The target, a putative pyridoxamine 5'-phosphate oxidase domain protein from Pseudomonadota: MTSPLNPALAAFLTSHISIHFAATGTNGMATLVRGLGCRIAPEAPTRLRLLVSRPQAEPVLRAIEETGRIAAVFNEPESHRTVQLKGIDARLESVDQCDQAIHGPYVDEMSRRLKVFDTPEPLVRTLLACAPGEFAVVSFTPQELFGQTPGPQAGARLPAGTGAP

The starting binder, a 67-residue minibinder: SEKIKKLLLFDLIQMLRAQFFVNHEPTPESNKKFAKIYAAVLEKLKDLTPEELAELAINETDKFFDQ

Structure prediction before any mutation:
Amino acid sequence: MTSPLNPALAAFLTSHISIHFAATGTNGMATLVRGLGCRIAPEAPTRLRLLVSRPQAEPVLRAIEETGRIAAVFNEPESHRTVQLKGIDARLESVDQCDQAIHGPYVDEMSRRLKVFDTPEPLVRTLLACAPGEFAVVSFTPQELFGQTPGPQAGARLPAGTGAP
Amino acid sequence: SEKIKKLLLFDLIQMLRAQFFVNHEPTPESNKKFAKIYAAVLEKLKDLTPEELAELAINETDKFFDQ
């Protein structure tokens, strides 16, 4: 079974929530970066496209080209709901207009969500800033899903098609 | 300054989670191990200025968590 993305999970992942992802290169060293948006790939409903700042992501991008392994953590700040996805087919993609179009709304929504931490909006905009020519896109097919919401269920493997609660 | 620290710590913790679990399967056992690492990282960070935390969050995160 290669497609764990049901509609509820897909909606959660693309609702402009906190994204961080890591990749391991051939030397075994984990590298990490914050993501700047997520959308479903237009060519495959089971594949995610993650937007990222290339200058911030260069070690992660190199690791992805070497191994294709990725772990991505999606966290809704106001609820602490957290889902982790793993894949083995990660690759760099050309950035298209639809990828770039998600950055503005992503930053706006993250600014709103992070008010739960009493966070100044300008700080959020600085943390998530990216110049228009500096985007990169990583795509992958989630193969494993884990619930990582804090509590007794943290670390539980989610069956394919379970969706977000 | 407290608001700045809260944001930066939130961001760094999510990055640490992704870094740790790329090479570990999330389980109750591995989450206990992560919590110890998280506590040690917070102790290391508690005395940093907001400017130092911002530098880590924006520019140095891969080096900071390379342990």

The binder's first helix lies across target strands bearing H20, L32, R34 and V73. Its beginning meets a largely nonpolar patch around target L114, F117 and L127, and the loop after it reaches target K86, F146 and Q148. Every structure and outcome here comes from a computer prediction, not from an experiment. Each mutant is compared with the parent, the best design so far.

Q: What does N to Q at position 31, in the binder's second helix, do?

A: The mutant scores level with the parent. Both amides hydrogen-bond to target Q148, and glutamine's added contact with target G155 brings no evident benefit.

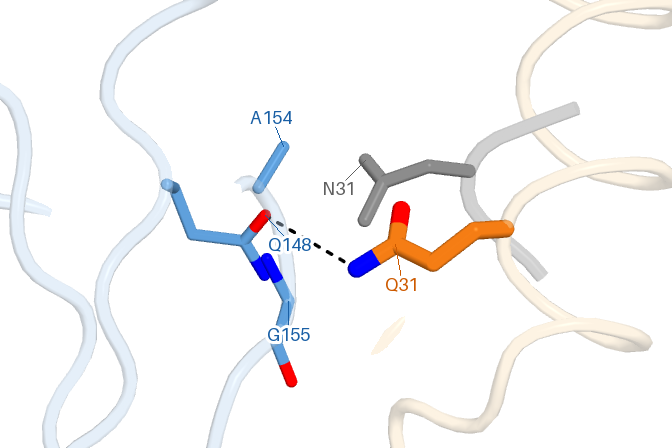
N to Q at 31 beside Q148 and G155, with the old side chain gray, the new one orange and target residues blue. The close-ups each come from a single predicted structure, whose polar contacts are dashed; the text goes by what most predictions agree on, which may be fewer bonds.

Q: How does D to W at position 11, in the first helix, fare?

A: It scores about the same. Aspartate hydrogen-bonds to target H20 and forms a salt bridge with R34. Tryptophan instead packs against those residues and target L114, L127 and L128, perhaps an even trade.

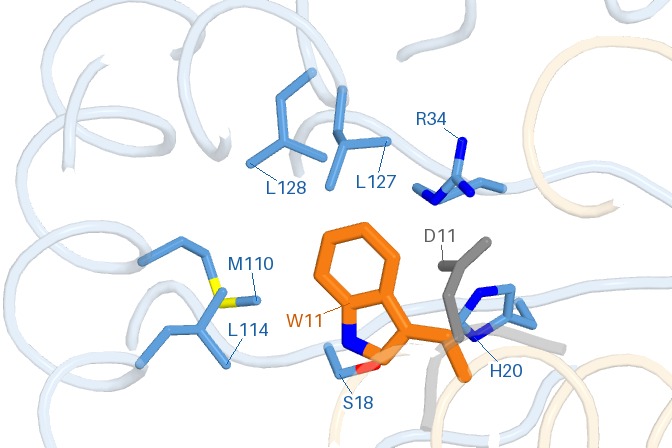
D to W at 11, with target H20, R34 and L127.

Q: And N to D at position 23, where that helix ends?

A: Little changes. Either side chain hydrogen-bonds to target T24, and the added charge seems tolerated.

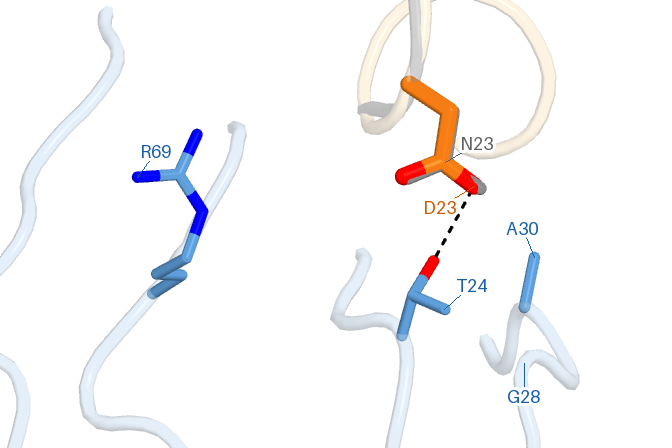
N to D at 23, near target T24.

Q: What about E to Y at position 25, in the following loop?

A: This is a tie. Tyrosine keeps contact with target F146 and exchanges a salt bridge to R157 for packing on K86 and a hydrogen bond to E144.

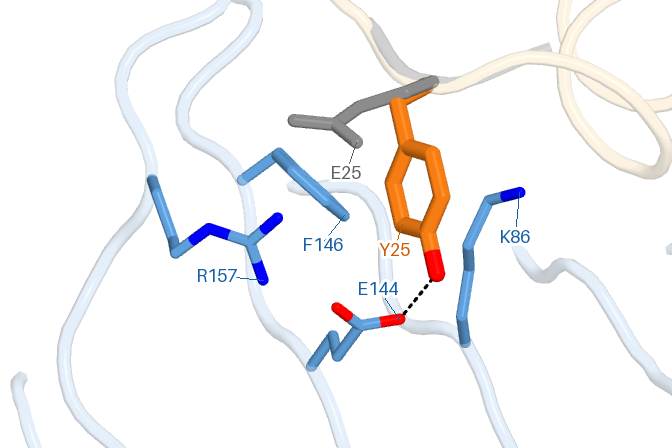
E to Y at 25, with target K86, E144, F146 and R157.

Q: What follows from L to N at position 7, early in the first helix?

A: The mutant scores above the parent and takes its place. Leucine touches target L114, T119, L123 and L127, whereas asparagine rests on F117. Meanwhile binder I4 gains target D118, and binder F10 gains target H80. The helix may settle differently, though the contacts do not readily explain the improvement.

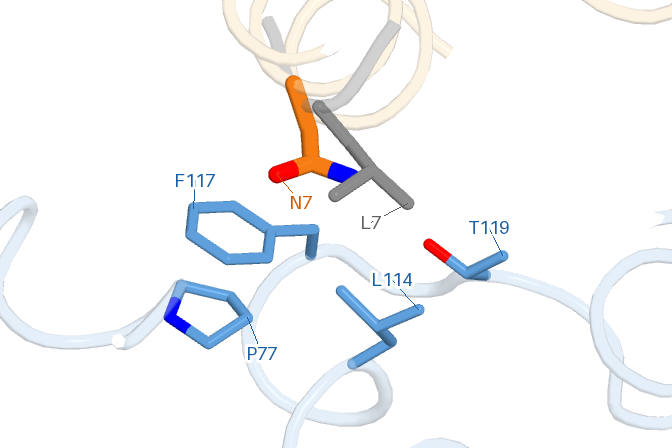
L to N at 7 near target L114 and F117, with the old binder overlaid on the new pose.

Q: How does K to Y at position 3, near the binder's N-terminus, compare?

A: It scores below the parent. Both residues lean on target F117, but tyrosine cannot form lysine's salt bridge with D118, a plausible reason for the drop.

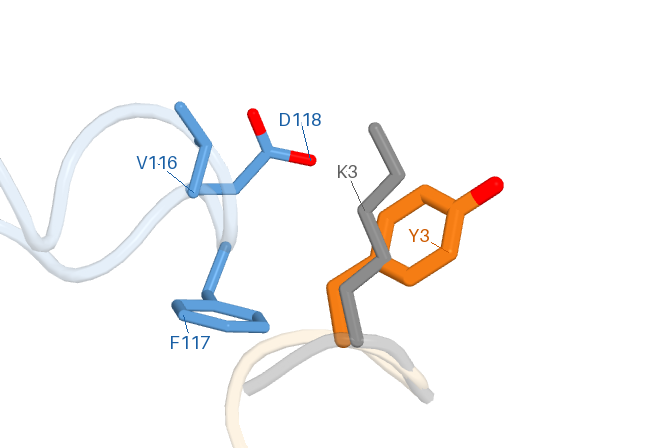
K to Y at 3, beside target F117 and D118.

Q: What happens with F to L at position 10, in the first helix?

A: The two designs score alike. Phenylalanine touches target N75, H80 and P150, while leucine meets F117 instead. A new hydrogen bond from binder N7 to target T119 may help compensate.

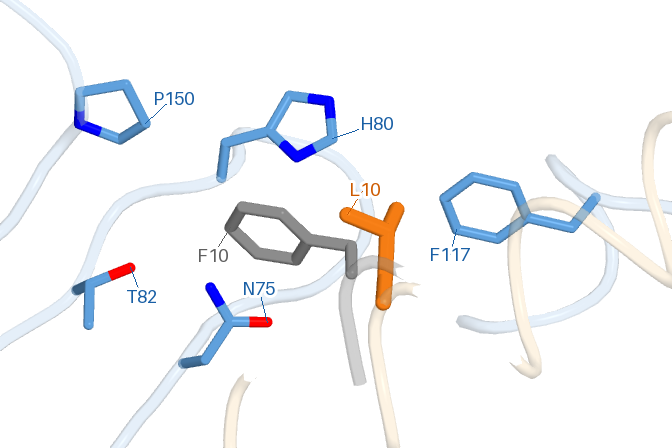
F to L at 10, with target N75, H80, F117 and P150.

Q: What does D to W at position 11 do now that the parent carries N7?

A: This time it scores below the parent. Tryptophan again trades the polar bonds to target H20 and R34 for packing, here on H20, M110, L114, L127 and L128. Those bonds may matter more with binder L7 gone. A replacement's effect can depend on its neighbours.

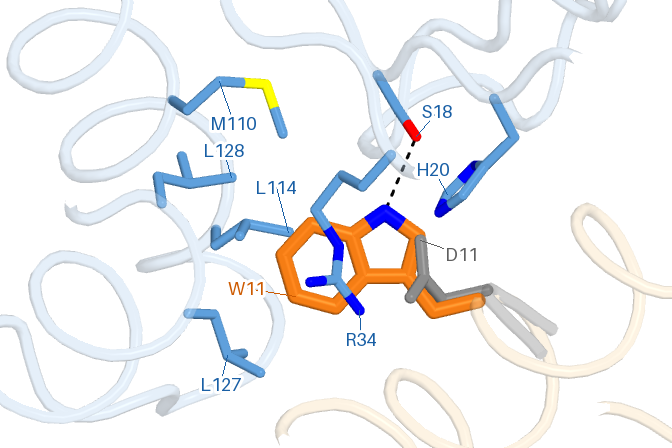
D to W at 11, among target H20, R34, M110 and L114.

Q: And F to I at position 65, in the binder's tail?

A: There is no real difference. Phenylalanine rests against target L32 and isoleucine only grazes it, so this contact appears dispensable.

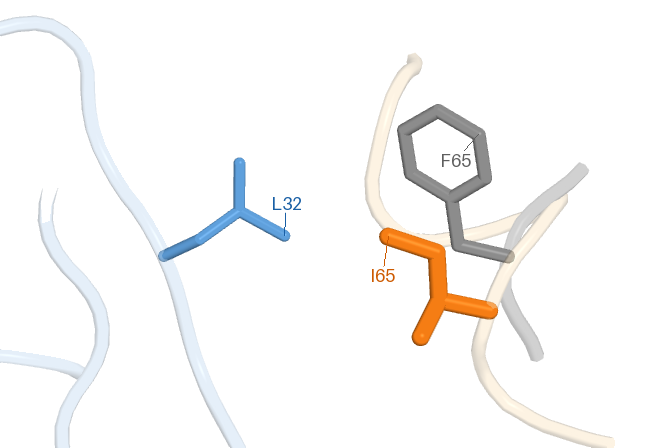
F to I at 65, near target L32.

Q: How does D to S at position 11 turn out?

A: The mutant falls below the parent. Serine hydrogen-bonds to target R34 but loses the salt bridge and the bond to H20. A short, neutral hydroxyl seems a poor substitute for the carboxylate here.

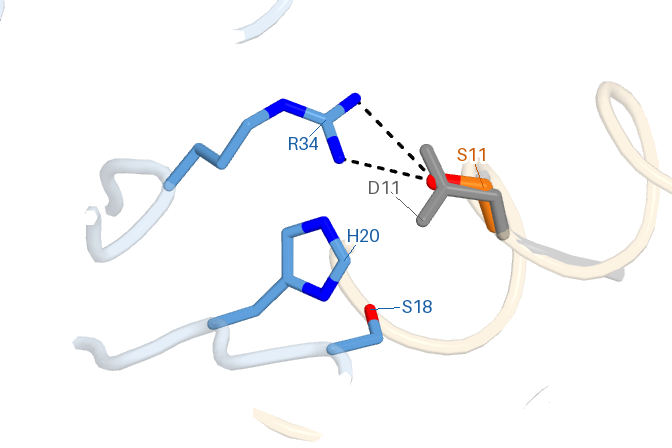
D to S at 11, with target S18, H20 and R34.

Q: What about L to A at position 8, in the first helix?

A: It scores below the parent. Leucine only brushes target L127, and alanine has no lasting target contact. Yet binder D11 loses its bond to target H20, and binder I58 leaves target T126, suggesting that leucine supports the binder's shape.

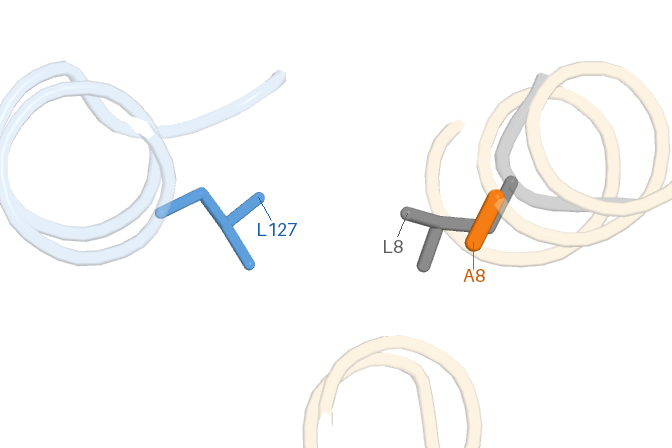
L to A at 8, near target L127.

Q: What comes of R to M at position 17, further along that helix?

A: The mutant scores on a par with the parent. Methionine keeps the packing on target V73 and Q148 without arginine's hydrogen bond to Q148, so a long side chain may suffice.

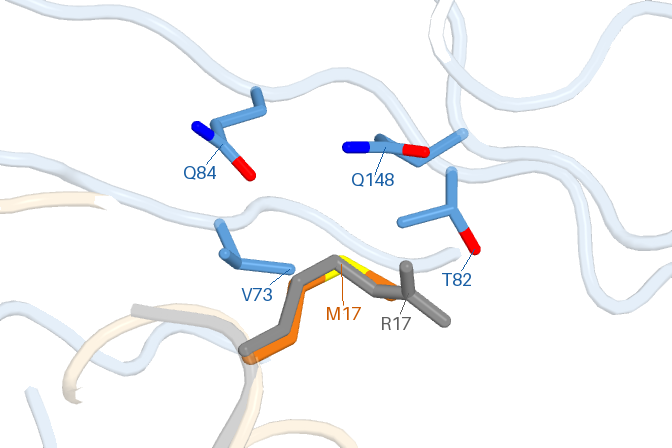
R to M at 17, with target V73 and Q148.

Q: And A to L at position 57, in the third helix?

A: The result is much the same. Alanine's backbone hydrogen bond to target R34 gives way to glancing contact with R34 and L127.

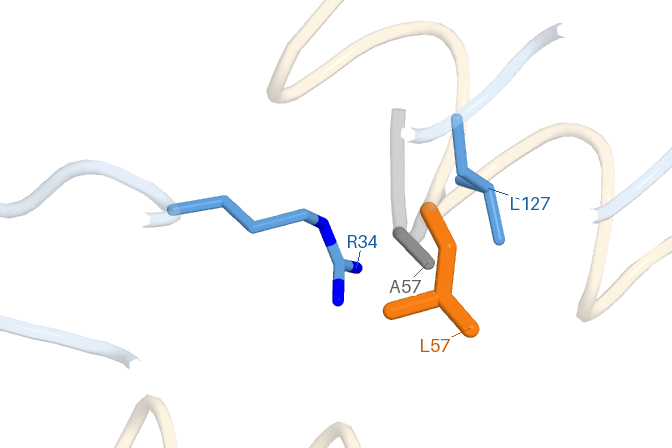
A to L at 57, near target R34 and L127.

Q: What does P to T at position 26, in the loop after the first helix, do?

A: It scores above the parent and is carried forward. Proline packs against target F146. Threonine keeps that contact, reaches G155 and hydrogen-bonds to Q84 and K86, while binder N31 gains a bond to target Q148. Unlike proline, threonine offers a hydroxyl and a backbone NH, which probably suit this polar surface. Binder E25 also loses both its salt bridge to target R157 and its closeness to the like-charged E144.

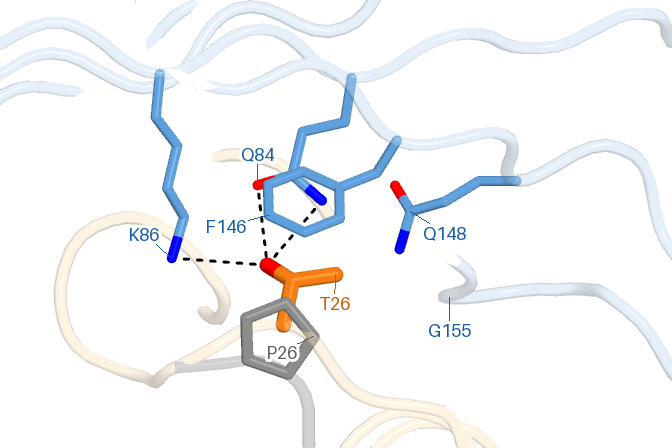
P to T at 26, with target Q84, K86 and F146.

Q: How does M to A at position 15, midway along the first helix, fare?

A: The mutant scores above the parent and succeeds it. Methionine touches target H20 and L32, alanine just H20. Binder D11 switches its hydrogen bond from target H20 to S18, and binder K3 and R17 gain polar links to target D118 and Q148, respectively. Less bulk may let the helix seat better.

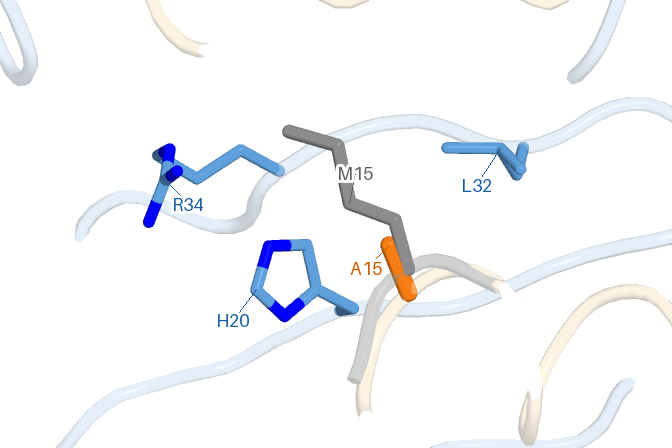
M to A at 15, with target H20 and L32.

Q: What happens with N to W at position 7?

A: The mutant scores level with the parent. Tryptophan adds target L114 and L127 to the contact with F117, but binder K3 loses its salt bridge to target D118. The changes may cancel, and polarity does not appear essential at this position.

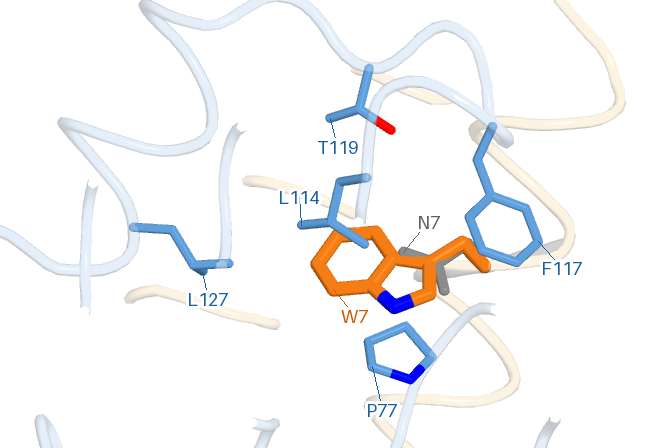
N to W at 7, with target L114, F117 and L127.

Q: What about V to A at position 22, late in the first helix?

A: It makes little difference. Alanine keeps target A22 and A23 but loses A30, I70 and A71. Its new backbone hydrogen bond to target T24 may offset the lost packing.

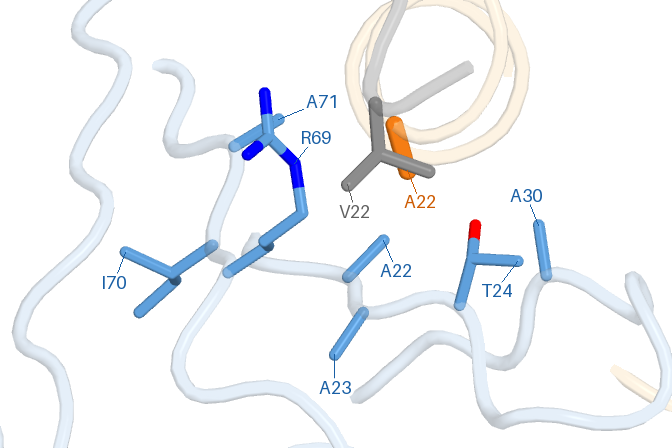
V to A at 22, among target A22, A23, T24 and I70.

Q: And E to A at position 2, at the start of that helix?

A: The two score about equally. Neither residue makes sustained contact with the target.

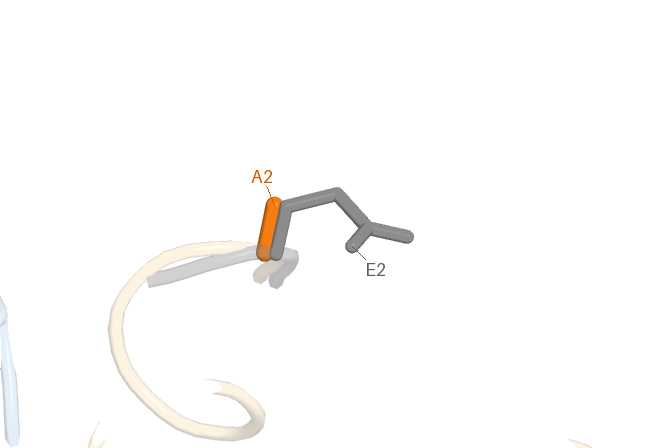
E to A at 2, with no target residue close enough to draw.

The best design combines L to N at position 7, P to T at position 26 and M to A at position 15. It scores far above the starting binder, and its interface is predicted with confidence.

Its sequence: SEKIKKNLLFDLIQALRAQFFVNHETTPESNKKFAKIYAAVLEKLKDLTPEELAELAINETDKFFDQ

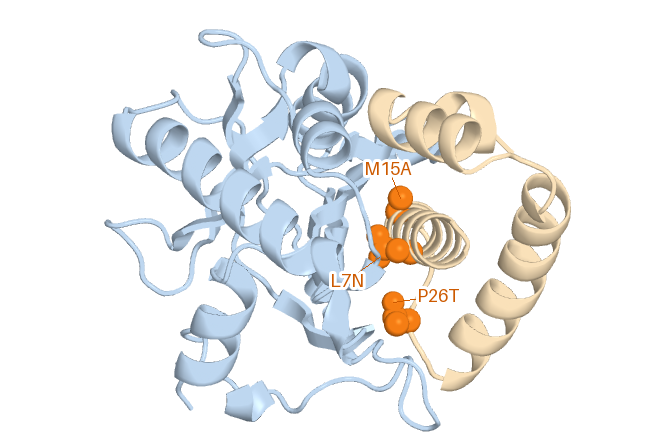
The final complex, with the target pale blue, the binder pale orange and the replaced side chains as orange spheres.

For this target, the predictions favor a helix laid across the strands and held by charge pairs: binder K3 with target D118, and binder D11 with target R34. They favor a small side chain at binder position 15, against target H20, and a hydrogen-bonding one such as threonine at 26, facing target Q84 and K86. At position 7, beside target F117, asparagine does better than leucine, and tryptophan matches it in a later parent.

Binder positions 10, 17 and 22 supply packing and tolerate the nonpolar alternatives tried, while 23 and 31 accept similar polar residues. The predictions argue against giving up the charge at 3 or 11, trimming leucine 8 to alanine, or restoring methionine at 15 or proline at 26. Added bulk alone brings no predicted gain in these mutants.